Nanobody design against an MmcQ/YjbR family protein

The target was a bacterial MmcQ/YjbR family DNA-binding protein.

Target sequence: MRANDFRRIALRMTDAIEGAHMGHPDFRVNGRIFATLHPDNKYGMVKLTPDAQQKFVRENPSSFTPENGAWGRQGCTRVQLTAVDEDTLGEAMTLAWQDAVKKRAAGRSKIKRPASPRRPSRKR

Starting nanobody, numbered sequentially along the chain: QVQLQESGGGLVQAGGSLRLSCAASGNTFLIGIMGWYRQAPGKEREFVAGIEGDYKKYADSVKGRFTISRDNAKNTVYLQMNSLKPEDTAVYYCAALNVRDMELYWGQGTQVTVSS

Predicted complex (target, then binder):
Amino acid sequence: MRANDFRRIALRMTDAIEGAHMGHPDFRVNGRIFATLHPDNKYGMVKLTPDAQQKFVRENPSSFTPENGAWGRQGCTRVQLTAVDEDTLGEAMTLAWQDAVKKRAAGRSKIKRPASPRRPSRKR
Amino acid sequence: QVQLQESGGGLVQAGGSLRLSCAASGNTFLIGIMGWYRQAPGKEREFVAGIEGDYKKYADSVKGRFTISRDNAKNTVYLQMNSLKPEDTAVYYCAALNVRDMELYWGQGTQVTVSS
């Protein structure tokens, strides 16, 4: 798959928007990043739970590897775009999106950050 | 939990220089990337510079004039601002991406005012 395929799949997630953090493209739901594209357009990243990451890496070792250091330990999972198929990436992307939505709902008692570009969101 | 504290802002003449510092504290091992944003009155907050490992990125409007750097032993990121222009006037915010929750954490900001 190519970077534009990754982007298309990420933006199909409900309420997903494309943004950037520190100049790096990212995909967000309710202010939380669930996926990114690496600058070289060879890799994407999906933020999985550590348990989901372990499963994807074990079952699809040519397509999914943990990111380095603290990124990887927290579930940030590198996606080899040339190896991954659309259905597998779609599954991983859905789980990354679900985790971001779930964490947002759990932390919702914090209402706003001053001067944050973050959208005030509600989960139904 | 990560806390960010900016320092080094102030008033400077056009063409002058300032150095901003951002000290991180708390669970600093959760910081994946750090950088600087700025917000001028009536404008949206905009990206200035970011650093991740040895990789640095700059907004086009500051490239060649501003330099981001870090001191990992002090958990501190710096922004060296040279050849300052009145359009650089803004509140400058340190930001860090927390790798656990994938949210940007912000300092309280430091005012930079460039007079002509």

All structures and binding outcomes described here were computed, not measured.

The first candidate was Glu103→Leu in the nanobody's CDR3, where glutamate formed a salt bridge with target Arg32. The substitution was predicted to improve binding, and it became the incumbent. Leucine packed against the same arginine, while nanobody Tyr55 lost touch with target His24. Arginine has a long, partly nonpolar side chain, and covering it may have been worth more than a charge pair competing with water.

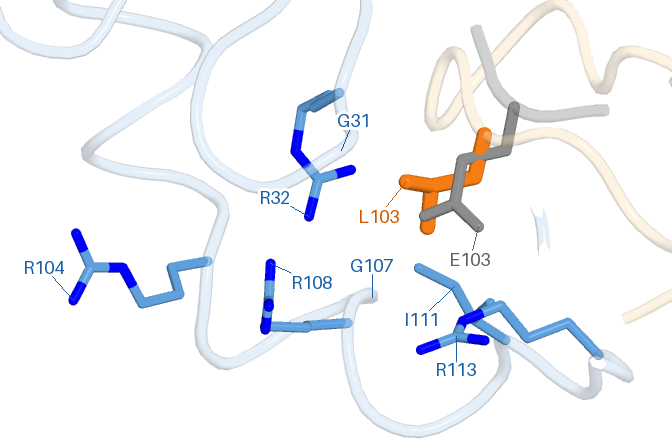
Glu103→Leu near target Gly31 and Arg32, with the old side chain gray, the new one orange and target residues blue. Only one of the repeated predictions is pictured each time, with dashes for its possible hydrogen bonds; the text follows the consensus of the predictions, so the two can differ.

Leu97→Ile/Met102→Ser changed two CDR3 residues. Leu97 lay against target His21, Ile33 and Trp71; Met102 made a backbone hydrogen bond with target Ile33 and packed against it, Lys47, Trp71 and Cys76. The variant performed worse than the incumbent in prediction and was dropped. In a shifted pose, Ile97 kept its partners, while Ser102 retained the backbone bond and hydrogen-bonded to Lys47 but no longer reached Trp71 or Cys76. Lost nonpolar packing was a plausible cause, though neither substitution was isolated.

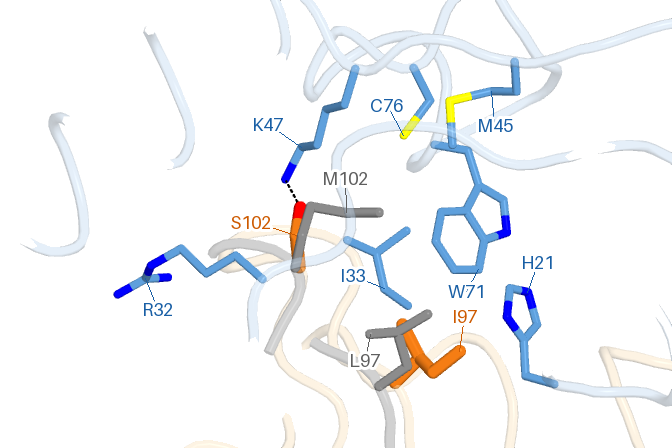
Leu97→Ile/Met102→Ser with target His21, Ile33, Lys47, Trp71 and Cys76.

Arg100→Ser/Met102→Leu replaced the same methionine and an arginine that touched target Gln74 and bonded to Lys47 through its backbone. The interface was predicted to weaken, so the incumbent stayed. Leu102 preserved methionine's contacts, and Ser100 added hydrogen bonds to target Gln74 and Lys103. These contacts did not explain the decline.

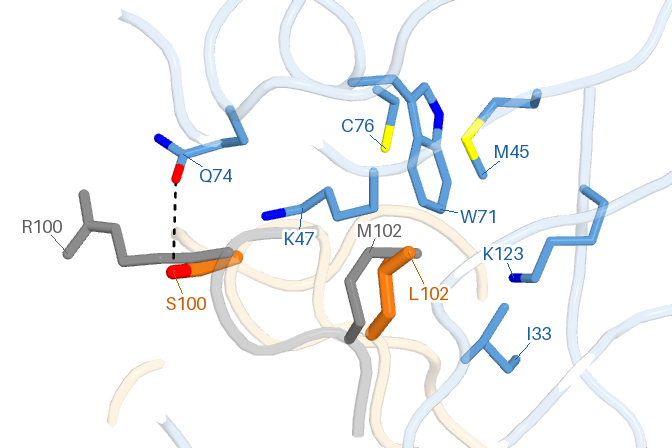
Arg100→Ser/Met102→Leu with target Ile33, Lys47, Trp71, Gln74 and Cys76.

Leu97→Thr altered only the leucine resting on target His21, Ile33 and Trp71. It seemed to hurt predicted binding and was not kept. Threonine only grazed His21 and Trp71, suggesting that a shorter, more polar side chain could not fill this largely hydrophobic site.

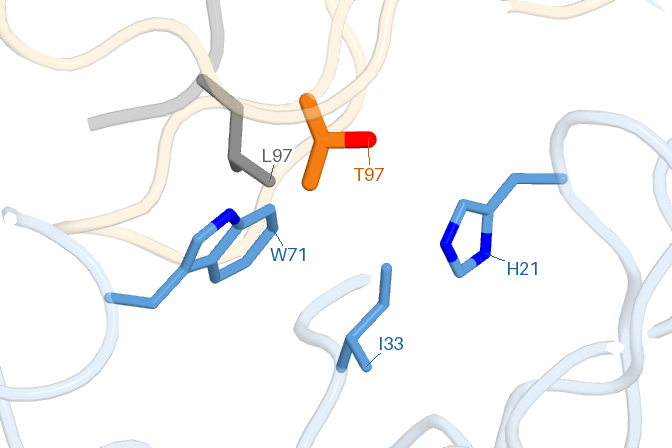
Leu97→Thr with target His21, Ile33 and Trp71.

Leu97→Ser put serine in place of that same leucine. It was predicted to impair binding severely and was discarded. No reliable pose emerged. Serine offers even less nonpolar surface than threonine, so the larger loss fitted a need for hydrophobic bulk here.

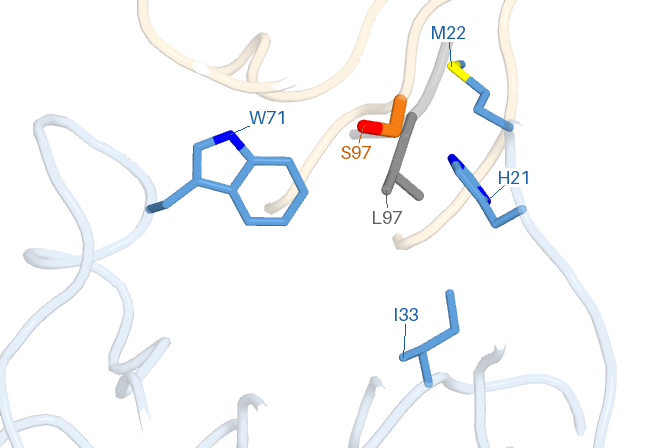
Leu97→Ser with target His21, Met22, Ile33 and Trp71.

Tyr105→Ile replaced a CDR3 tyrosine that leaned on target Lys110. The variant was computed to be on par with the incumbent and was not adopted. Isoleucine made no lasting contact with the target, implying that the tyrosine's contact had contributed little.

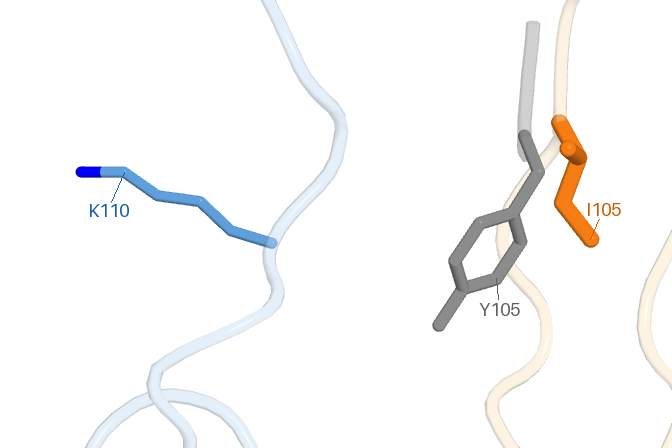
Tyr105→Ile with target Lys110.

Gly32→Lys/Leu97→Ile combined a change in CDR1, where glycine only brushed target Trp71, with one at the leucine contacting target His21, Ile33 and Trp71. The modelled interface became weaker, and the pair was set aside. The pose moved, leaving Lys32 against Trp71 and Ile97 against His21 alone. Lysine may have crowded the site, or isoleucine's branching may have fitted poorly; the two effects could not be separated.

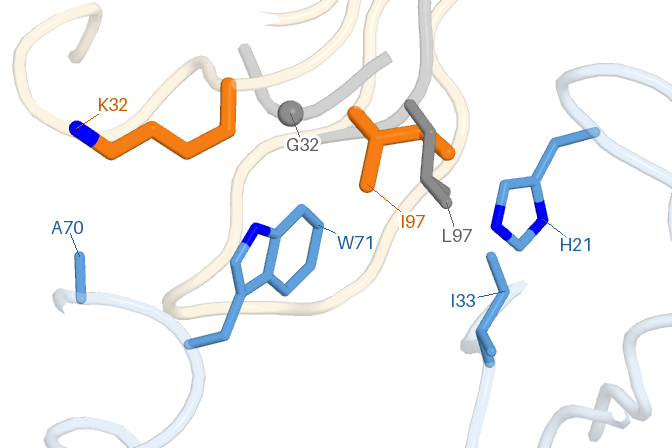
Gly32→Lys/Leu97→Ile with target His21, Ile33, Ala70 and Trp71.

Leu97→Ser/Arg100→Ser removed that leucine along with the arginine beside target Lys47 and Gln74. The pair appeared to hurt predicted binding badly and was not retained. The complex could not be modelled with confidence. Leu97→Ser had done the same alone, so this revealed little about position 100.

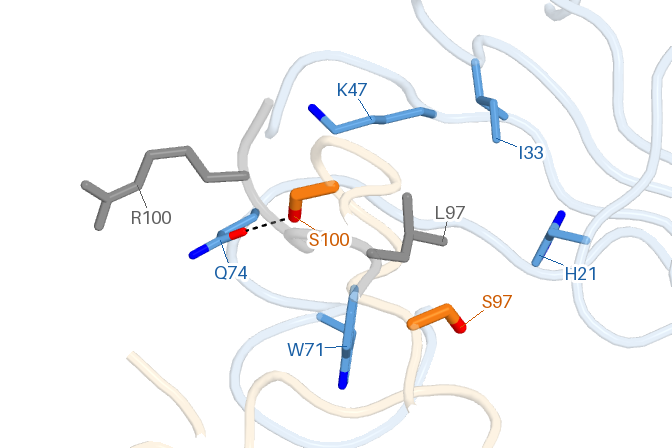
Leu97→Ser/Arg100→Ser with target His21, Ile33, Lys47, Trp71 and Gln74.

Val99→Ile changed the CDR3 valine packed against Ala70, Trp71 and Gln74 in a target helix. It was predicted to improve binding and became the incumbent. Isoleucine kept these partners, and its extra carbon may have filled the space more snugly. The pose also adjusted: nanobody Leu30 gained packing on Gln74, Glu52 on Trp71, and Lys57 bonded to the backbone of target Met22, while nanobody Arg100 lost its contacts and Tyr37 its packing on Met22.

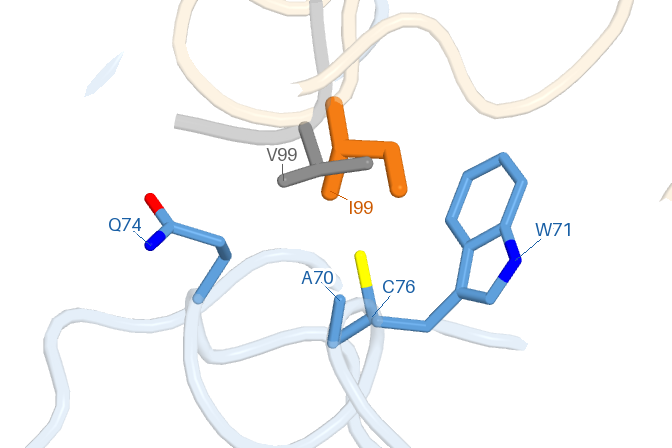
Val99→Ile with target Ala70, Trp71, Gln74 and Cys76.

Tyr55→Phe/Leu104→Phe changed a CDR2 tyrosine lying on target Met22 and a CDR3 leucine that scarcely reached target Arg28. The variant outperformed the incumbent in prediction, and both substitutions were carried forward. Phe55 stayed on Met22, while Phe104 covered His21, Arg28 and Ile33 on the target's strands. In the shifted pose, nanobody Arg100 regained its bond to Lys47, Leu97 left His21, and Lys57 lost its bond to Met22. The broader packing at 104 was a plausible reason for the gain, but either substitution could have contributed.

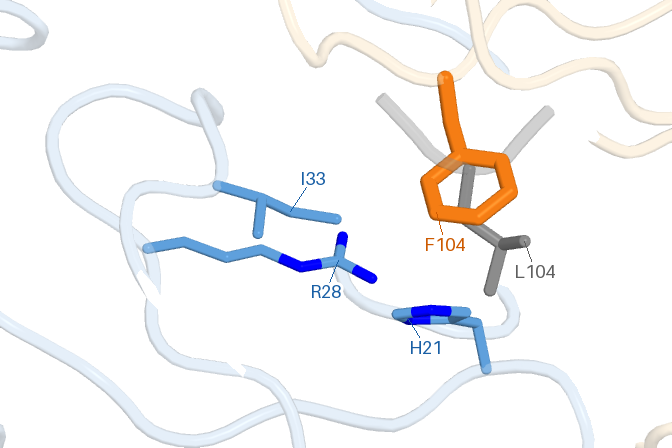
Leu104→Phe with target His21, Arg28 and Ile33.

Leu30→Ser replaced a CDR1 leucine touching target Gln74. The predicted interface became neither stronger nor weaker, and the incumbent stood. Serine had no stable contact, and a pose shift broke the bond from nanobody Arg100 to target Lys47. Neither interaction appeared essential.

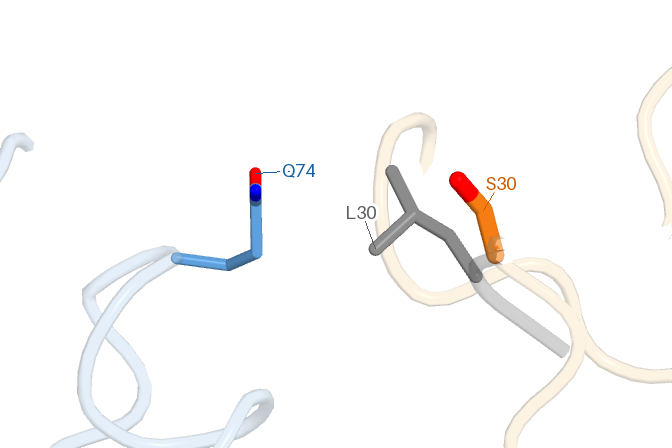
Leu30→Ser with target Gln74.

Leu103→Pro changed the leucine now lying against target Gly31 and Arg32. It seemed to hurt predicted binding greatly and was dropped. No dependable pose was found. Proline restricts the backbone and lacks an amide hydrogen, so it may have distorted the stretch where nanobody Asp101 and Met102 made backbone bonds to target Arg32 and Ile33.

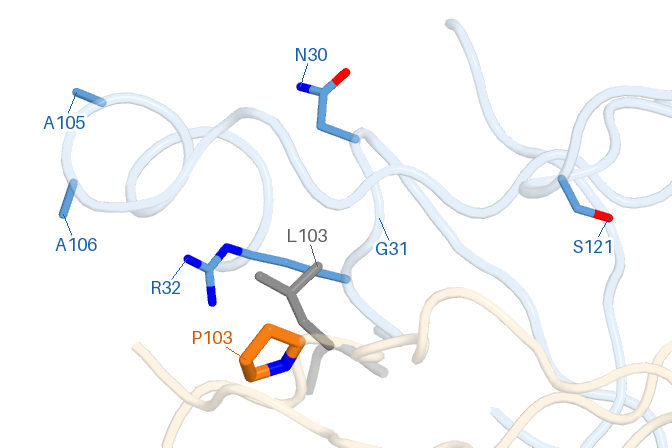
Leu103→Pro with target Asn30, Gly31 and Arg32.

Arg100→Val replaced the arginine whose backbone bonded to target Lys47. It was expected to make no real difference to binding and was not kept. The pose shifted, and valine packed on target Gln74 without that bond. The arginine's length and charge were apparently dispensable.

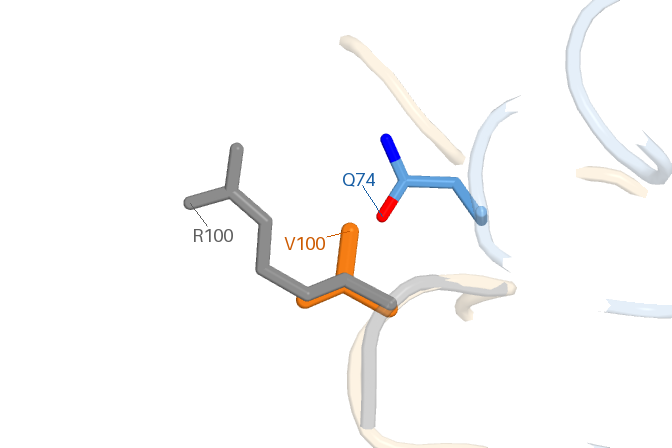
Arg100→Val with target Gln74.

Glu52→Lys/Arg100→Val paired that substitution with a charge reversal in CDR2, where glutamate both packed against and hydrogen-bonded to target Trp71. The variant performed on par with the incumbent in prediction and did not replace it. In the altered pose, Lys52 lay against target Met22 and Trp71, while Val100 only skimmed Lys47, Gln74 and Lys103. Packing may have offset the lost hydrogen bonds.

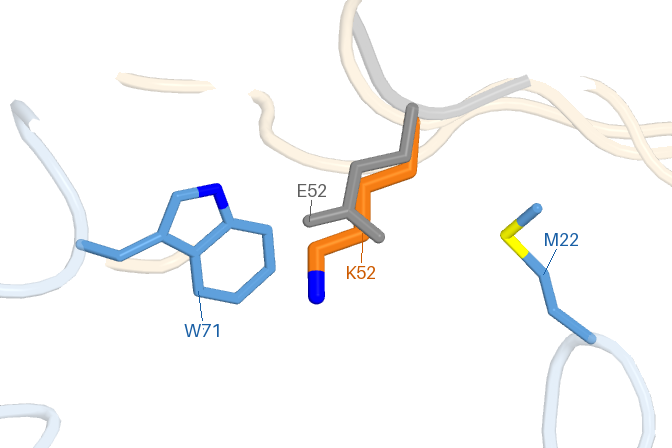
Glu52→Lys with target Met22 and Trp71.

Phe104→Val changed the ring covering target His21, Arg28 and Ile33. The interface was predicted to weaken, so phenylalanine stayed. Valine hardly reached those residues. As the pose moved, nanobody Leu97 returned to His21 and Tyr37 bonded to the backbone of target Met22, but Phe55 and Arg100 lost contacts. This single substitution supported the inference that a large side chain at 104 mattered.

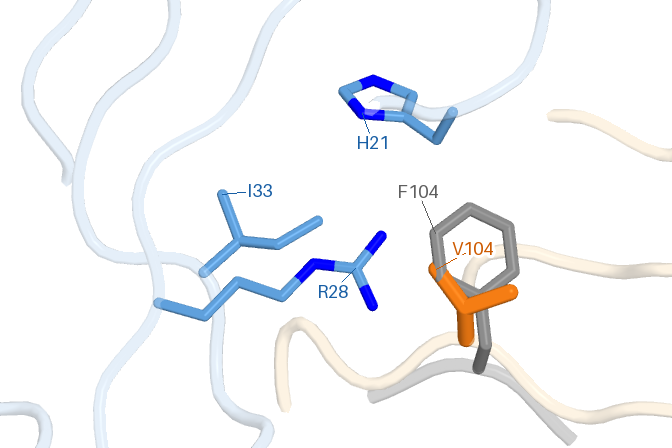
Phe104→Val with target His21, Arg28 and Ile33.

Ile99→Tyr replaced the isoleucine seated against target Ala70, Trp71 and Gln74. It appeared to hurt predicted binding sharply and was discarded. Tyrosine touched only Trp71, and the displaced nanobody lost the packing of its own Ile33 and Leu97 on that tryptophan, as well as the hydrogen bond from Glu52. The ring was probably too large for a site that accommodated valine and isoleucine.

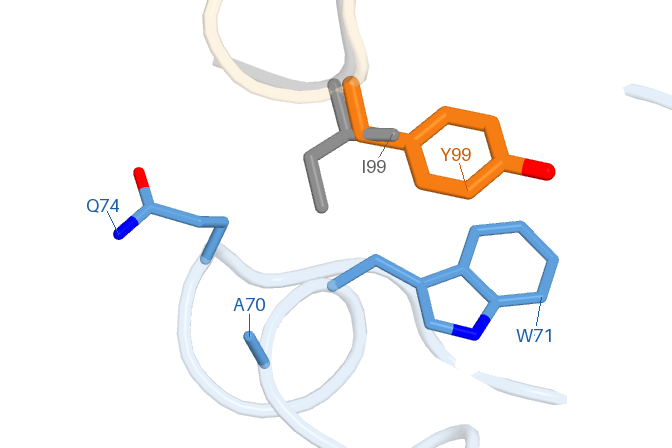
Ile99→Tyr with target Ala70, Trp71 and Gln74.

Glu52→Lys alone changed the glutamate hydrogen-bonded to target Trp71. It was predicted to leave binding about the same, and the incumbent remained. The pose shifted, and lysine packed on the tryptophan without the hydrogen bond. Since opposite charges fared alike, contact from a long side chain may have sufficed.

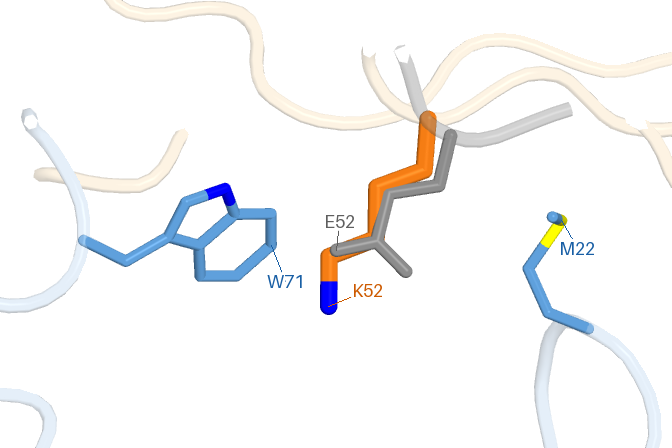
Glu52→Lys with target Met22 and Trp71.

The best design overall carried Tyr55→Phe/Val99→Ile/Glu103→Leu/Leu104→Phe. It was predicted to bind far better than the starting nanobody, with a confidently modelled interface.

Final sequence: QVQLQESGGGLVQAGGSLRLSCAASGNTFLIGIMGWYRQAPGKEREFVAGIEGDFKKYADSVKGRFTISRDNAKNTVYLQMNSLKPEDTAVYYCAALNIRDMLFYWGQGTQVTVSS

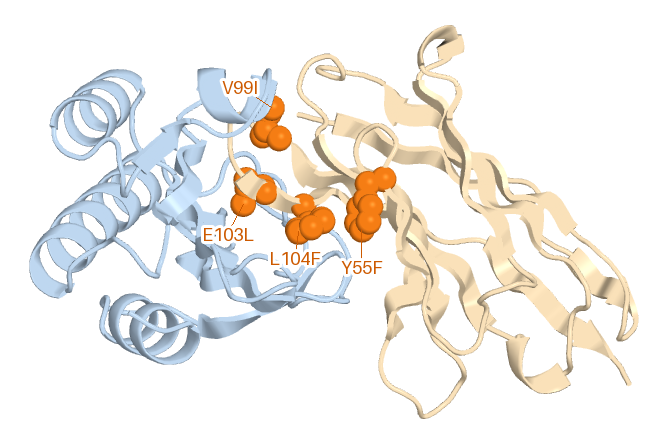
The final complex, with the target pale blue, the nanobody pale orange and side chains that differ from the start as orange spheres.

The predictions favored a well-fitted hydrophobic CDR3 spanning the target's Trp71 helix and the strands bearing His21, Arg28 and Ile33. On the nanobody, they preferred leucine at 97 against target Ile33 and Trp71, isoleucine at 99 against the helix, leucine at 103 over target Arg32, and phenylalanine at 104 across the strands. Nanobody Asp101 and Met102 supplied backbone hydrogen bonds; both candidates that replaced the methionine fared worse, though each carried another substitution. Nanobody Ile33, Phe55 and Lys57 surrounded target Met22, but their individual worth was not established.

Nanobody positions 30, 52, 100 and 105 each tolerated a very different side chain, and extra polar contacts did not reliably help. The predictions argued against small polar residues at 97, a bulky ring at 99, proline at 103 and a small side chain at 104.